Engineer: What surface of the target does this binder cover?

Analyst: The nanobody lies across a mostly helical face of a YCII-related domain-containing protein, where charged and amide side chains surround a few hydrophobic ones. All structures and binding outcomes here are computational estimates, and none has been measured.

Engineer: The target sequence is: MYFLLFYDYIENVVDKRTPYREAHLALVNEYLEQGEIQLAGAFADPVDGAVLVFKTENKEHIEEFVRQDPYVQNGLVTKWRIREWRVVTGK

The starting nanobody, numbered sequentially, is: QVQLQESGGGLVQPGGSLRLSCAASGSVSSIYDSGWYRQPPGKQREWVATIFRRGRMLYADSVKGRFAISRDNAKNTVYLQMNDLKPEDTAVYYCNAFSLSGVSWGQGTQVTVSS

Modelled complex:
Amino acid sequence: MYFLLFYDYIENVVDKRTPYREAHLALVNEYLEQGEIQLAGAFADPVDGAVLVFKTENKEHIEEFVRQDPYVQNGLVTKWRIREWRVVTGK
Amino acid sequence: QVQLQESGGGLVQPGGSLRLSCAASGSVSSIYDSGWYRQPPGKQREWVATIFRRGRMLYADSVKGRFAISRDNAKNTVYLQMNDLKPEDTAVYYCNAFSLSGVSWGQGTQVTVSS
């Protein structure tokens, strides 16, 4: 199954994320290498949120990712939500 | 609340080793993960390593193969073994822990690598 994880960021996240960005990307890359994350990116102009595309049969794996994410742990993410995504094309 | 105290910093020659300790007290059973950051002179704080509750370990590229994070649950202590130290490793090292009460930081311990 496919899911979208949405993040909403604090104001000025680009400046504030600097100490945590390598740790965040290392976590994302681990999930990408295991095949659970398919694609991840921040919104542009403004950088006020992100979408991460998950492929997993277990929504709890996404919740565990959120718990482990230094962006969440250090208060850079004000809100997150998970939505099931029925993919029509581009698999 | 979780309180953290670092120790083990000092002066060491290039190629040397140090082991940092981060002792946790307070609500330690709620810790999800722990890690190390460092702040080099005149630079922003940067991530070094993380150990997760289930034992997964992640490292910054600059320290892979030289540093090892570990944990002793009986002592509520996280360690950073630093080998093959270089002048670029000179920094104040901070431990952190993420728990139900949020993130907690230690006060830091100085590591100086100089000949």

Where does it make contact?

Analyst: The binder's framework Trp47 rests on the target's Glu22, Ala23 and Ala26. In CDR2, Leu58 covers the target's Ala26 and Leu27, and Arg56 forms a salt bridge with its Glu30. CDR1 and CDR3 reach the target's Arg67 and Gln73.

Engineer: What does Tyr32Trp + Asp33Glu do in CDR1?

Analyst: It ranks lower than the start. The binder sits differently, with Trp32 against the target's Glu60 and His61, whereas Tyr32 lies on Arg67. Glu33 trades a hydrogen bond to the target's Gln73 for a salt bridge with Arg67, but also nears the like-charged Glu64. That repulsion may contribute, though the mutations can't be judged separately.

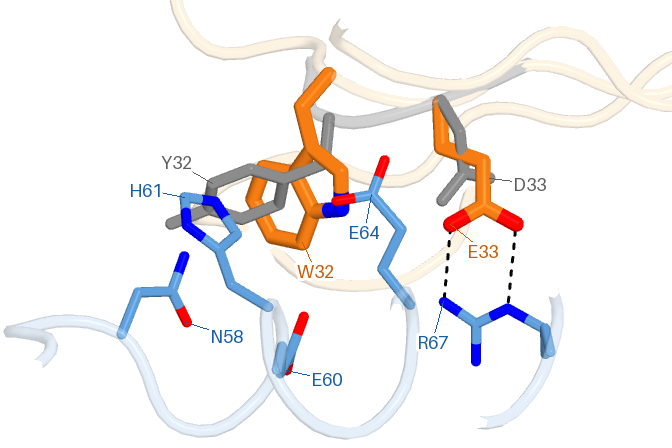
Tyr32Trp + Asp33Glu near target Glu60, His61, Glu64 and Arg67, with the old binder laid onto the new pose; old side chains are gray, new ones orange and target residues blue. In every panel, a dashed line is a polar contact in that particular model; the text follows the consensus of the predictions, so the two can differ.

Engineer: And Asp33Met + Leu58Gln?

Analyst: The modelled interface deteriorates sharply, leaving no reliable pose. Asp33's hydrogen-bonding group is gone, and a polar amide replaces the leucine over the target's hydrophobic Ala26 and Leu27. Either could be responsible.

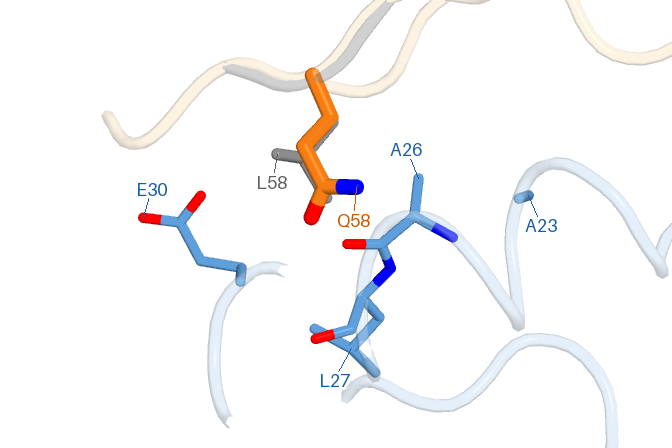
Leu58Gln near target Ala26 and Leu27, with the variant laid onto the earlier pose.

Engineer: How does Arg56Gly + Leu58Tyr fare in CDR2?

Analyst: Predicted affinity increases, making this the best design so far. Gly56 gives up the salt bridge and only grazes the target's Glu30. Tyr58 lies along the target's Ala26, Asn29 and Glu30, hydrogen bonding to both the side chain and backbone of Glu30. The binder shifts, so Asp33 bonds to the target's Gln68 instead of Gln73, and Phe52 reaches Ala26. This round alone can't divide the credit.

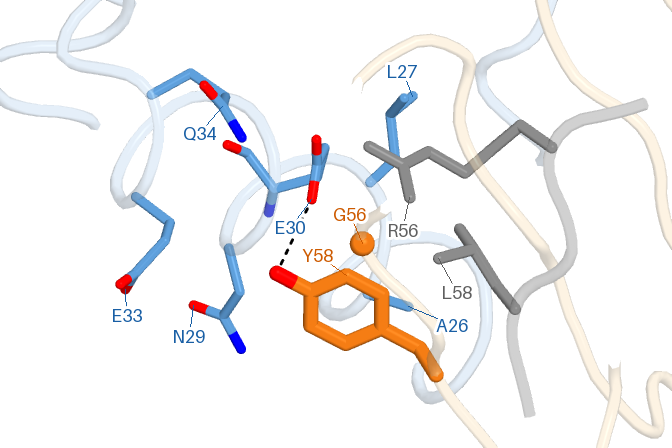
Arg56Gly + Leu58Tyr beside target Ala26, Asn29 and Glu30.

Engineer: With those carried forward, what about Phe52His + Arg54Ser?

Analyst: That pair is predicted to be very harmful, and the binder's placement becomes uncertain. In the best design so far, Phe52 covers the target's Ala26, Leu27 and Glu30, while Arg54 lies on Gln34 and pairs with Glu36. Weakening hydrophobic packing and removing a salt bridge together may be too much for CDR2.

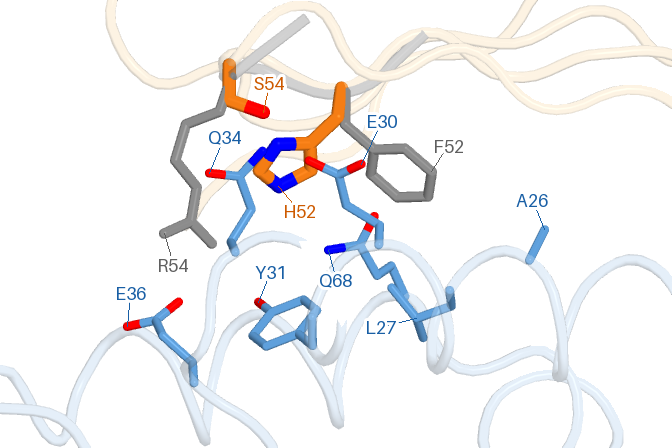
Phe52His + Arg54Ser near target Leu27, Glu30 and Glu36, with the variant laid onto the earlier pose.

Engineer: What happens with Tyr58Asn?

Analyst: It ranks far lower, with no dependable pose. Asparagine can form hydrogen bonds, but probably lacks the reach and broad face that tyrosine offers the target's helix around Glu30.

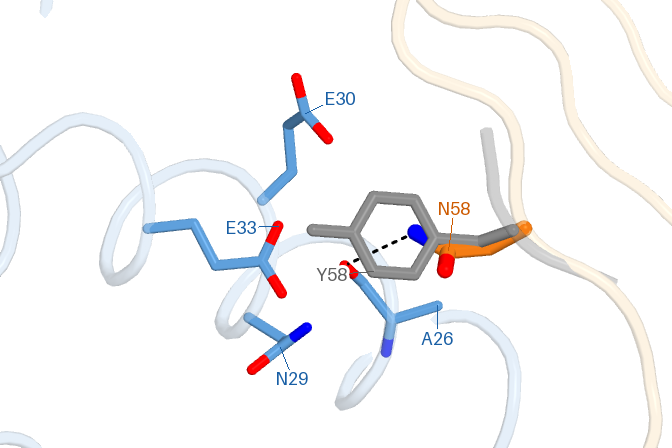
Tyr58Asn beside target Ala26, Asn29 and Glu30.

Engineer: And Tyr58Leu, which restores the starting residue?

Analyst: Predicted affinity decreases steeply. Leu58 touches the target's Ala26, Leu27 and Glu30 without tyrosine's hydrogen bonds, and the binder slides back toward its starting contacts, including Asp33 with the target's Gln73. Since Gly56 is still present, this isolates Tyr58 as important and suggests that it holds the shifted pose.

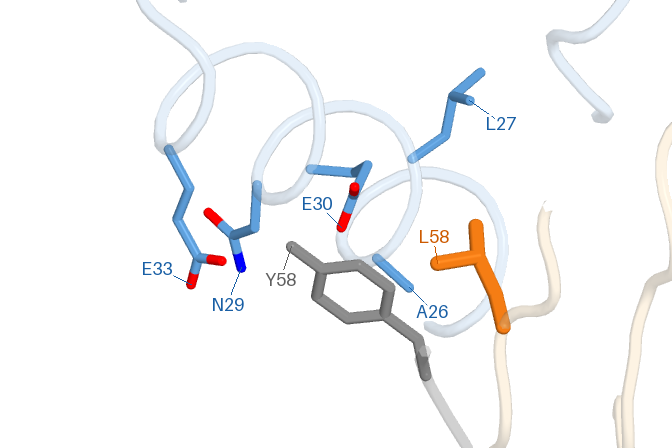
Tyr58Leu beside target Ala26, Leu27 and Glu30.

Engineer: What does Phe98Leu do in CDR3?

Analyst: It is inferior by the score. Both side chains rest against the target's Gln68, so the contacts don't explain the difference.

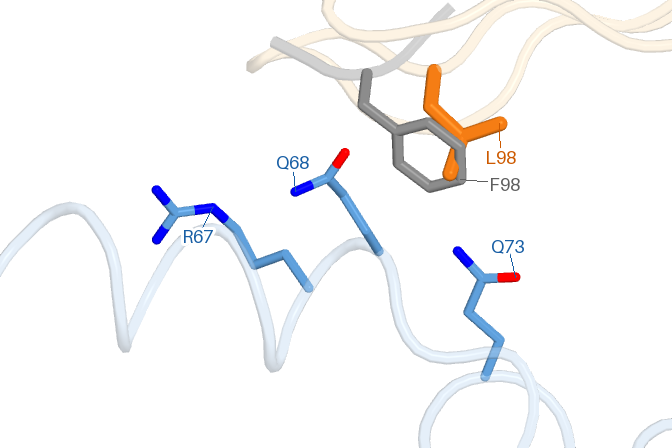
Phe98Leu near target Gln68 and Gln73.

Engineer: How about Asp33Glu on its own?

Analyst: The modelled interface deteriorates. Glu33 still touches the target's Gln68 but loses the hydrogen bond, and the binder's Phe52 comes off the target's Ala26. The charge is unchanged, so the longer side chain presumably places its carboxylate poorly.

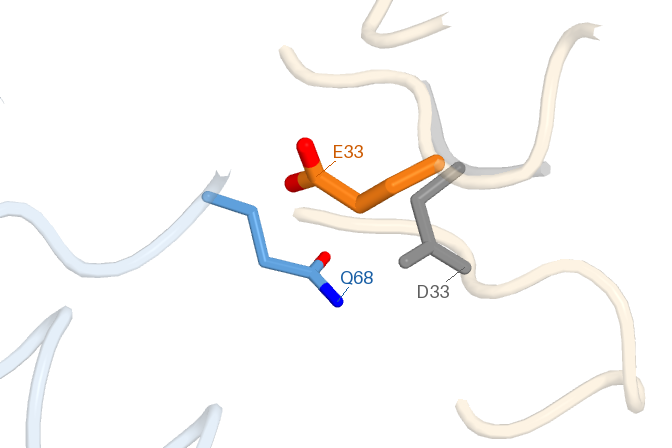
Asp33Glu beside target Gln68.

Engineer: What is the effect of Arg54Lys?

Analyst: The mutation is predicted to be harmful. Lys54 keeps the contact with the target's Gln34 but not the salt bridge to Glu36. Positive charge alone seems insufficient, perhaps because bridging that gap takes arginine's longer reach and broad guanidinium group.

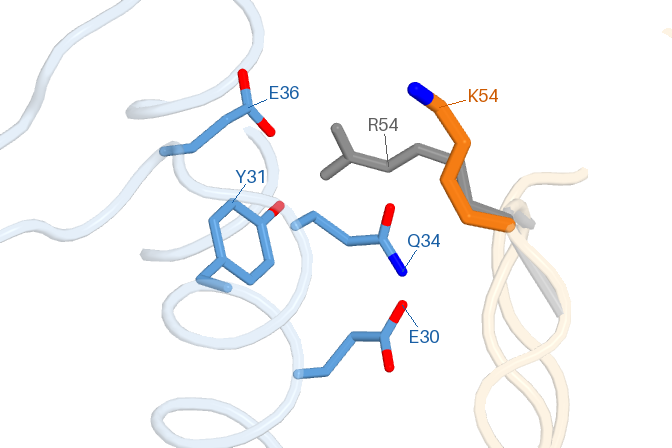
Arg54Lys near target Gln34 and Glu36.

Engineer: And Phe52Tyr?

Analyst: It ranks lower. The added hydroxyl bonds to the backbone of the target's Leu27, and the ring still meets Leu27 and Glu30, but it leaves Ala26. The new bond may not repay the lost packing and the cost of taking a hydroxyl out of water.

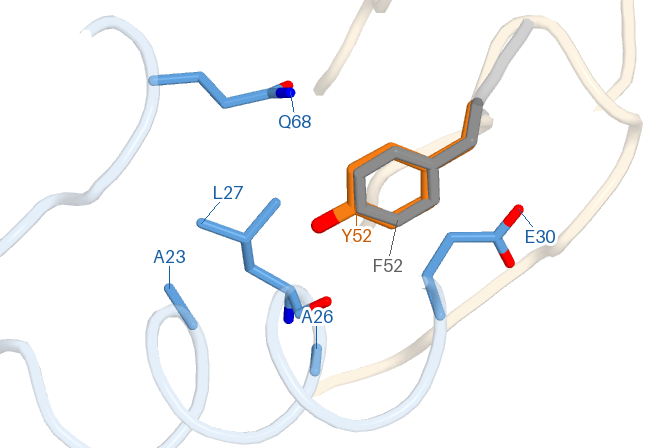
Phe52Tyr beside target Ala26, Leu27 and Glu30.

Engineer: What comes of Tyr32Leu in CDR1?

Analyst: The modelled interface improves, and this becomes the best design so far. Leu32 keeps tyrosine's packing against the target's Glu64 and Gln68 while giving up a hydrogen bond to Arg67. Elsewhere, the binder's Tyr58 gains a bond to the backbone of the target's Asn29. A smaller side chain may let the binder settle more closely.

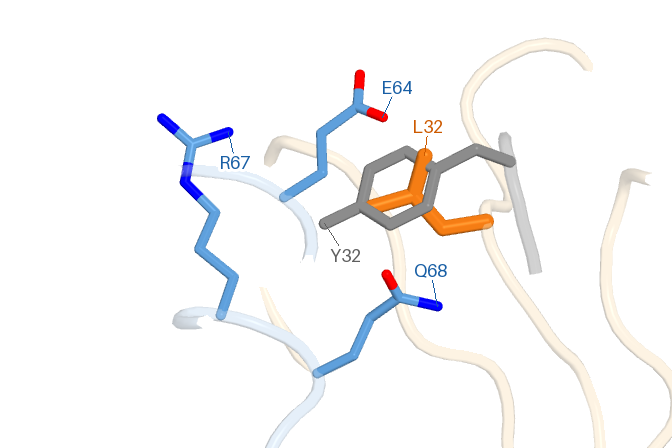
Tyr32Leu near target Glu64, Arg67 and Gln68.

Engineer: With Leu32 in place, how does Phe98Gln fare?

Analyst: It is superior by the score and is carried forward. In the Leu32 design, Phe98 rests on the target's Gln68 and Gln73. Gln98 keeps the first contact and turns the second into a hydrogen bond. An amide seems to suit these polar neighbors, offering a bond that neither phenylalanine nor leucine can make.

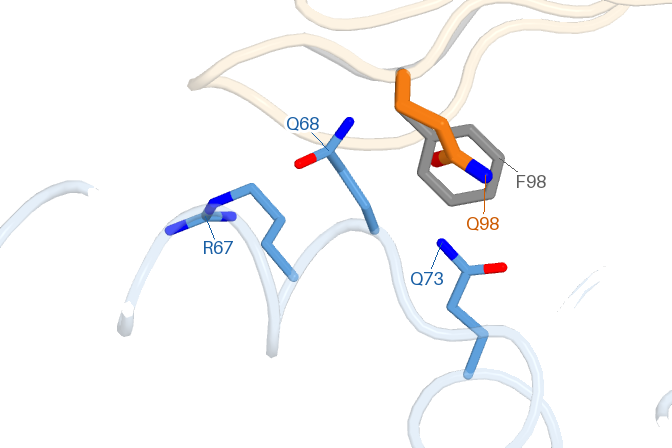
Phe98Gln near target Gln68 and Gln73.

Engineer: What about Arg53Tyr + Tyr58Trp in CDR2?

Analyst: Predicted affinity decreases. Arg53 forms a salt bridge with the target's Glu64, whereas Tyr53 finds no lasting partner. Trp58 extends to the target's Glu33 and still bonds to the Glu30 side chain, but loses the backbone bonds to Asn29 and Glu30. Both mutations remove polar interactions, so either may be at fault.

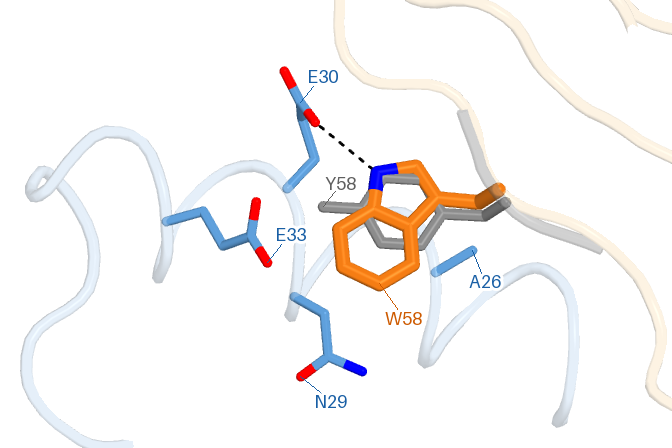
Tyr58Trp beside target Asn29, Glu30 and Glu33.

Engineer: And Gly56Arg, putting the starting residue back?

Analyst: It ranks below the best design so far. Arg56 regains its salt bridge with the target's Glu30 and touches Glu33, but the binder's Arg54 loses its bridge to the target's Glu36. The two arginines may crowd or repel each other, which would explain why glycine is preferred despite making almost no contact.

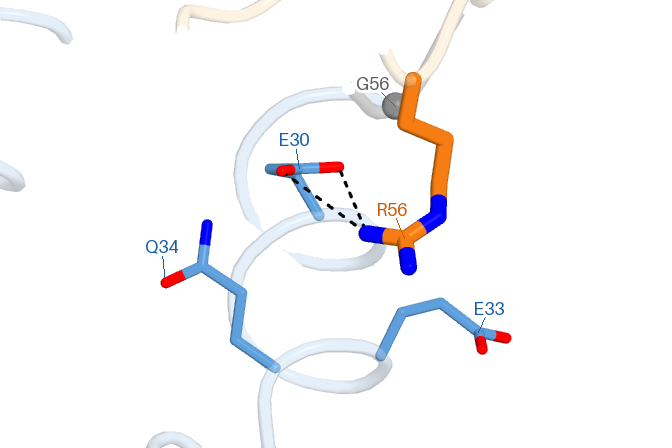
Gly56Arg near target Glu30, Glu33 and Gln34.

Engineer: What does Asp33Gln + Val103Thr do?

Analyst: The pair is predicted to be helpful, and both mutations are kept. Gln33 preserves the hydrogen bond to the target's Gln68 without a negative charge. Thr103 in CDR3, like the valine, only brushes the target. Nearby, the binder's Ser99 gains a backbone hydrogen bond with the target's Arg67, and Leu100 settles against that same arginine. Closer CDR3 contact may explain the gain, but neither mutation can be credited alone.

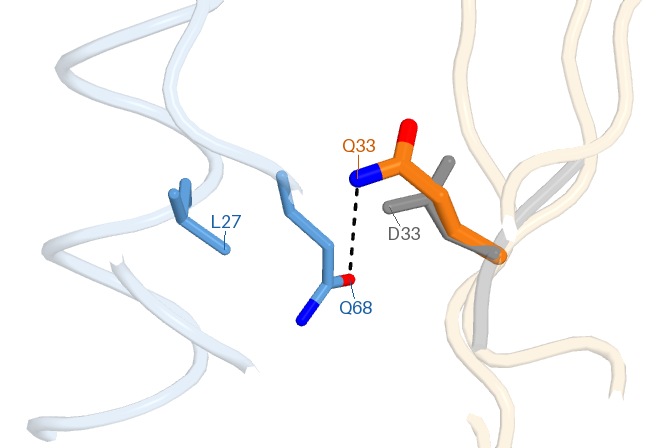
Asp33Gln near target Leu27 and Gln68.

Engineer: How does Tyr58Leu behave in this design?

Analyst: The modelled interface deteriorates badly. Leu58 covers the target's Ala26 and Leu27, and the bonds to Asn29 and Glu30 vanish. The binder shifts again: Leu32 leaves the target's Glu64 and Gln68, and Gln33 switches to Gln73. The mutations gained since the earlier reversion apparently can't hold the pose without tyrosine.

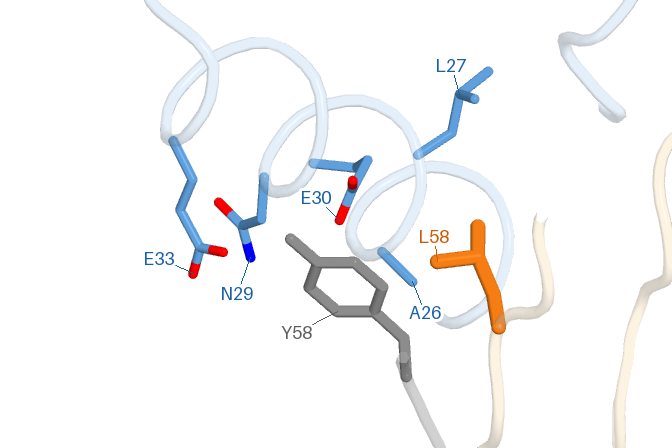
Tyr58Leu beside target Ala26, Leu27, Asn29 and Glu30.

Engineer: And Tyr58Asn + Leu100Ile?

Analyst: That is far inferior by the score, and no trustworthy pose emerges. Tyr58's bonding network is removed, and Leu100, which lies on the target's Glu64 and Arg67, changes shape. Tyr58Asn was very damaging alone, so it could account for this, leaving the effect of isoleucine unknown.

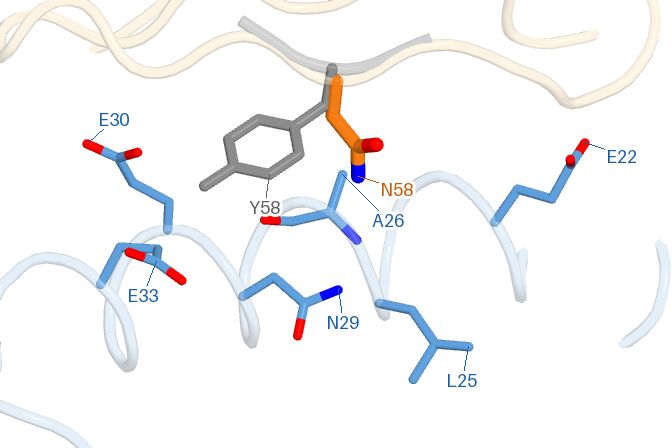
Tyr58Asn near target Ala26, Asn29 and Glu30, with the variant laid onto the earlier pose.

Engineer: What happens with Gln33Leu + Arg54Thr?

Analyst: The design ranks lower. Leu33 touches the target's Gln68 but can't hydrogen bond to it. Thr54 stays on the target's Gln34 and bonds to Glu30, but forfeits the Glu36 salt bridge. The binder also loses Arg53's bridge to the target's Glu64, and the Ser99 and Leu100 contacts with Arg67. The losses fit earlier rounds at both positions, though their shares are unclear.

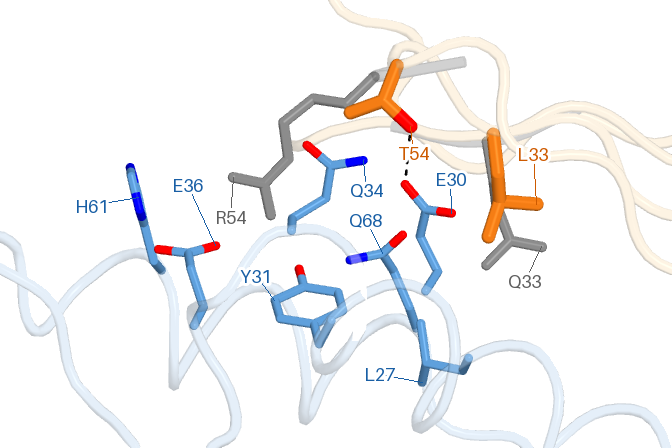
Gln33Leu + Arg54Thr near target Glu30, Gln34, Glu36 and Gln68.

Engineer: Which design is best overall?

Analyst: The one carrying Tyr32Leu + Asp33Gln + Arg56Gly + Leu58Tyr + Phe98Gln + Val103Thr. It ranks far higher than the start, and its interface is predicted with confidence.

Its sequence is: QVQLQESGGGLVQPGGSLRLSCAASGSVSSILQSGWYRQPPGKQREWVATIFRRGGMYYADSVKGRFAISRDNAKNTVYLQMNDLKPEDTAVYYCNAQSLSGTSWGQGTQVTVSS

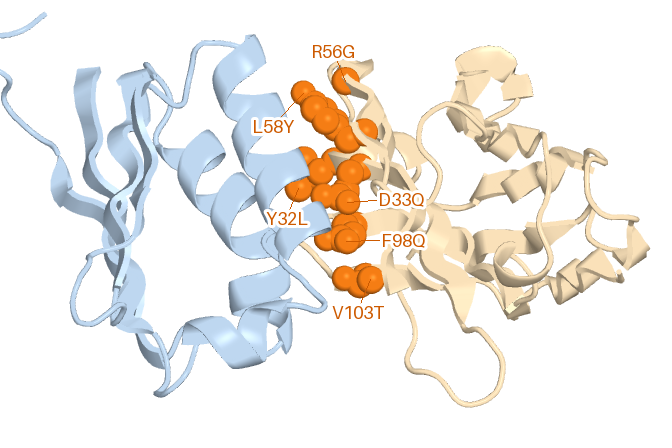
The whole final complex, with the target pale blue, the binder pale orange and side chains that differ from the start as orange spheres.

Engineer: So what does this target want from a binder?

Analyst: The predictions most strongly favor tyrosine at binder position 58, packing along the target's helix and hydrogen bonding to its Asn29 and Glu30. Beside it, they favor Phe52 over the target's Ala26 and Leu27, Arg54 reaching Glu36, and glycine rather than arginine at 56. The binder's Trp47 and Arg53 also make contacts, but neither is tested alone.

Around the target's Glu64, Arg67, Gln68 and Gln73, the predictions favor a compact leucine at binder position 32 and hydrogen-bonding side chains at 33 and 98, both glutamine in the best design. They argue against leucine or asparagine at 58, tyrosine at 52, lysine at 54, glutamate at 33 and leucine at 98. They also caution against adding a hydrogen bond or salt bridge that displaces a contact already in place.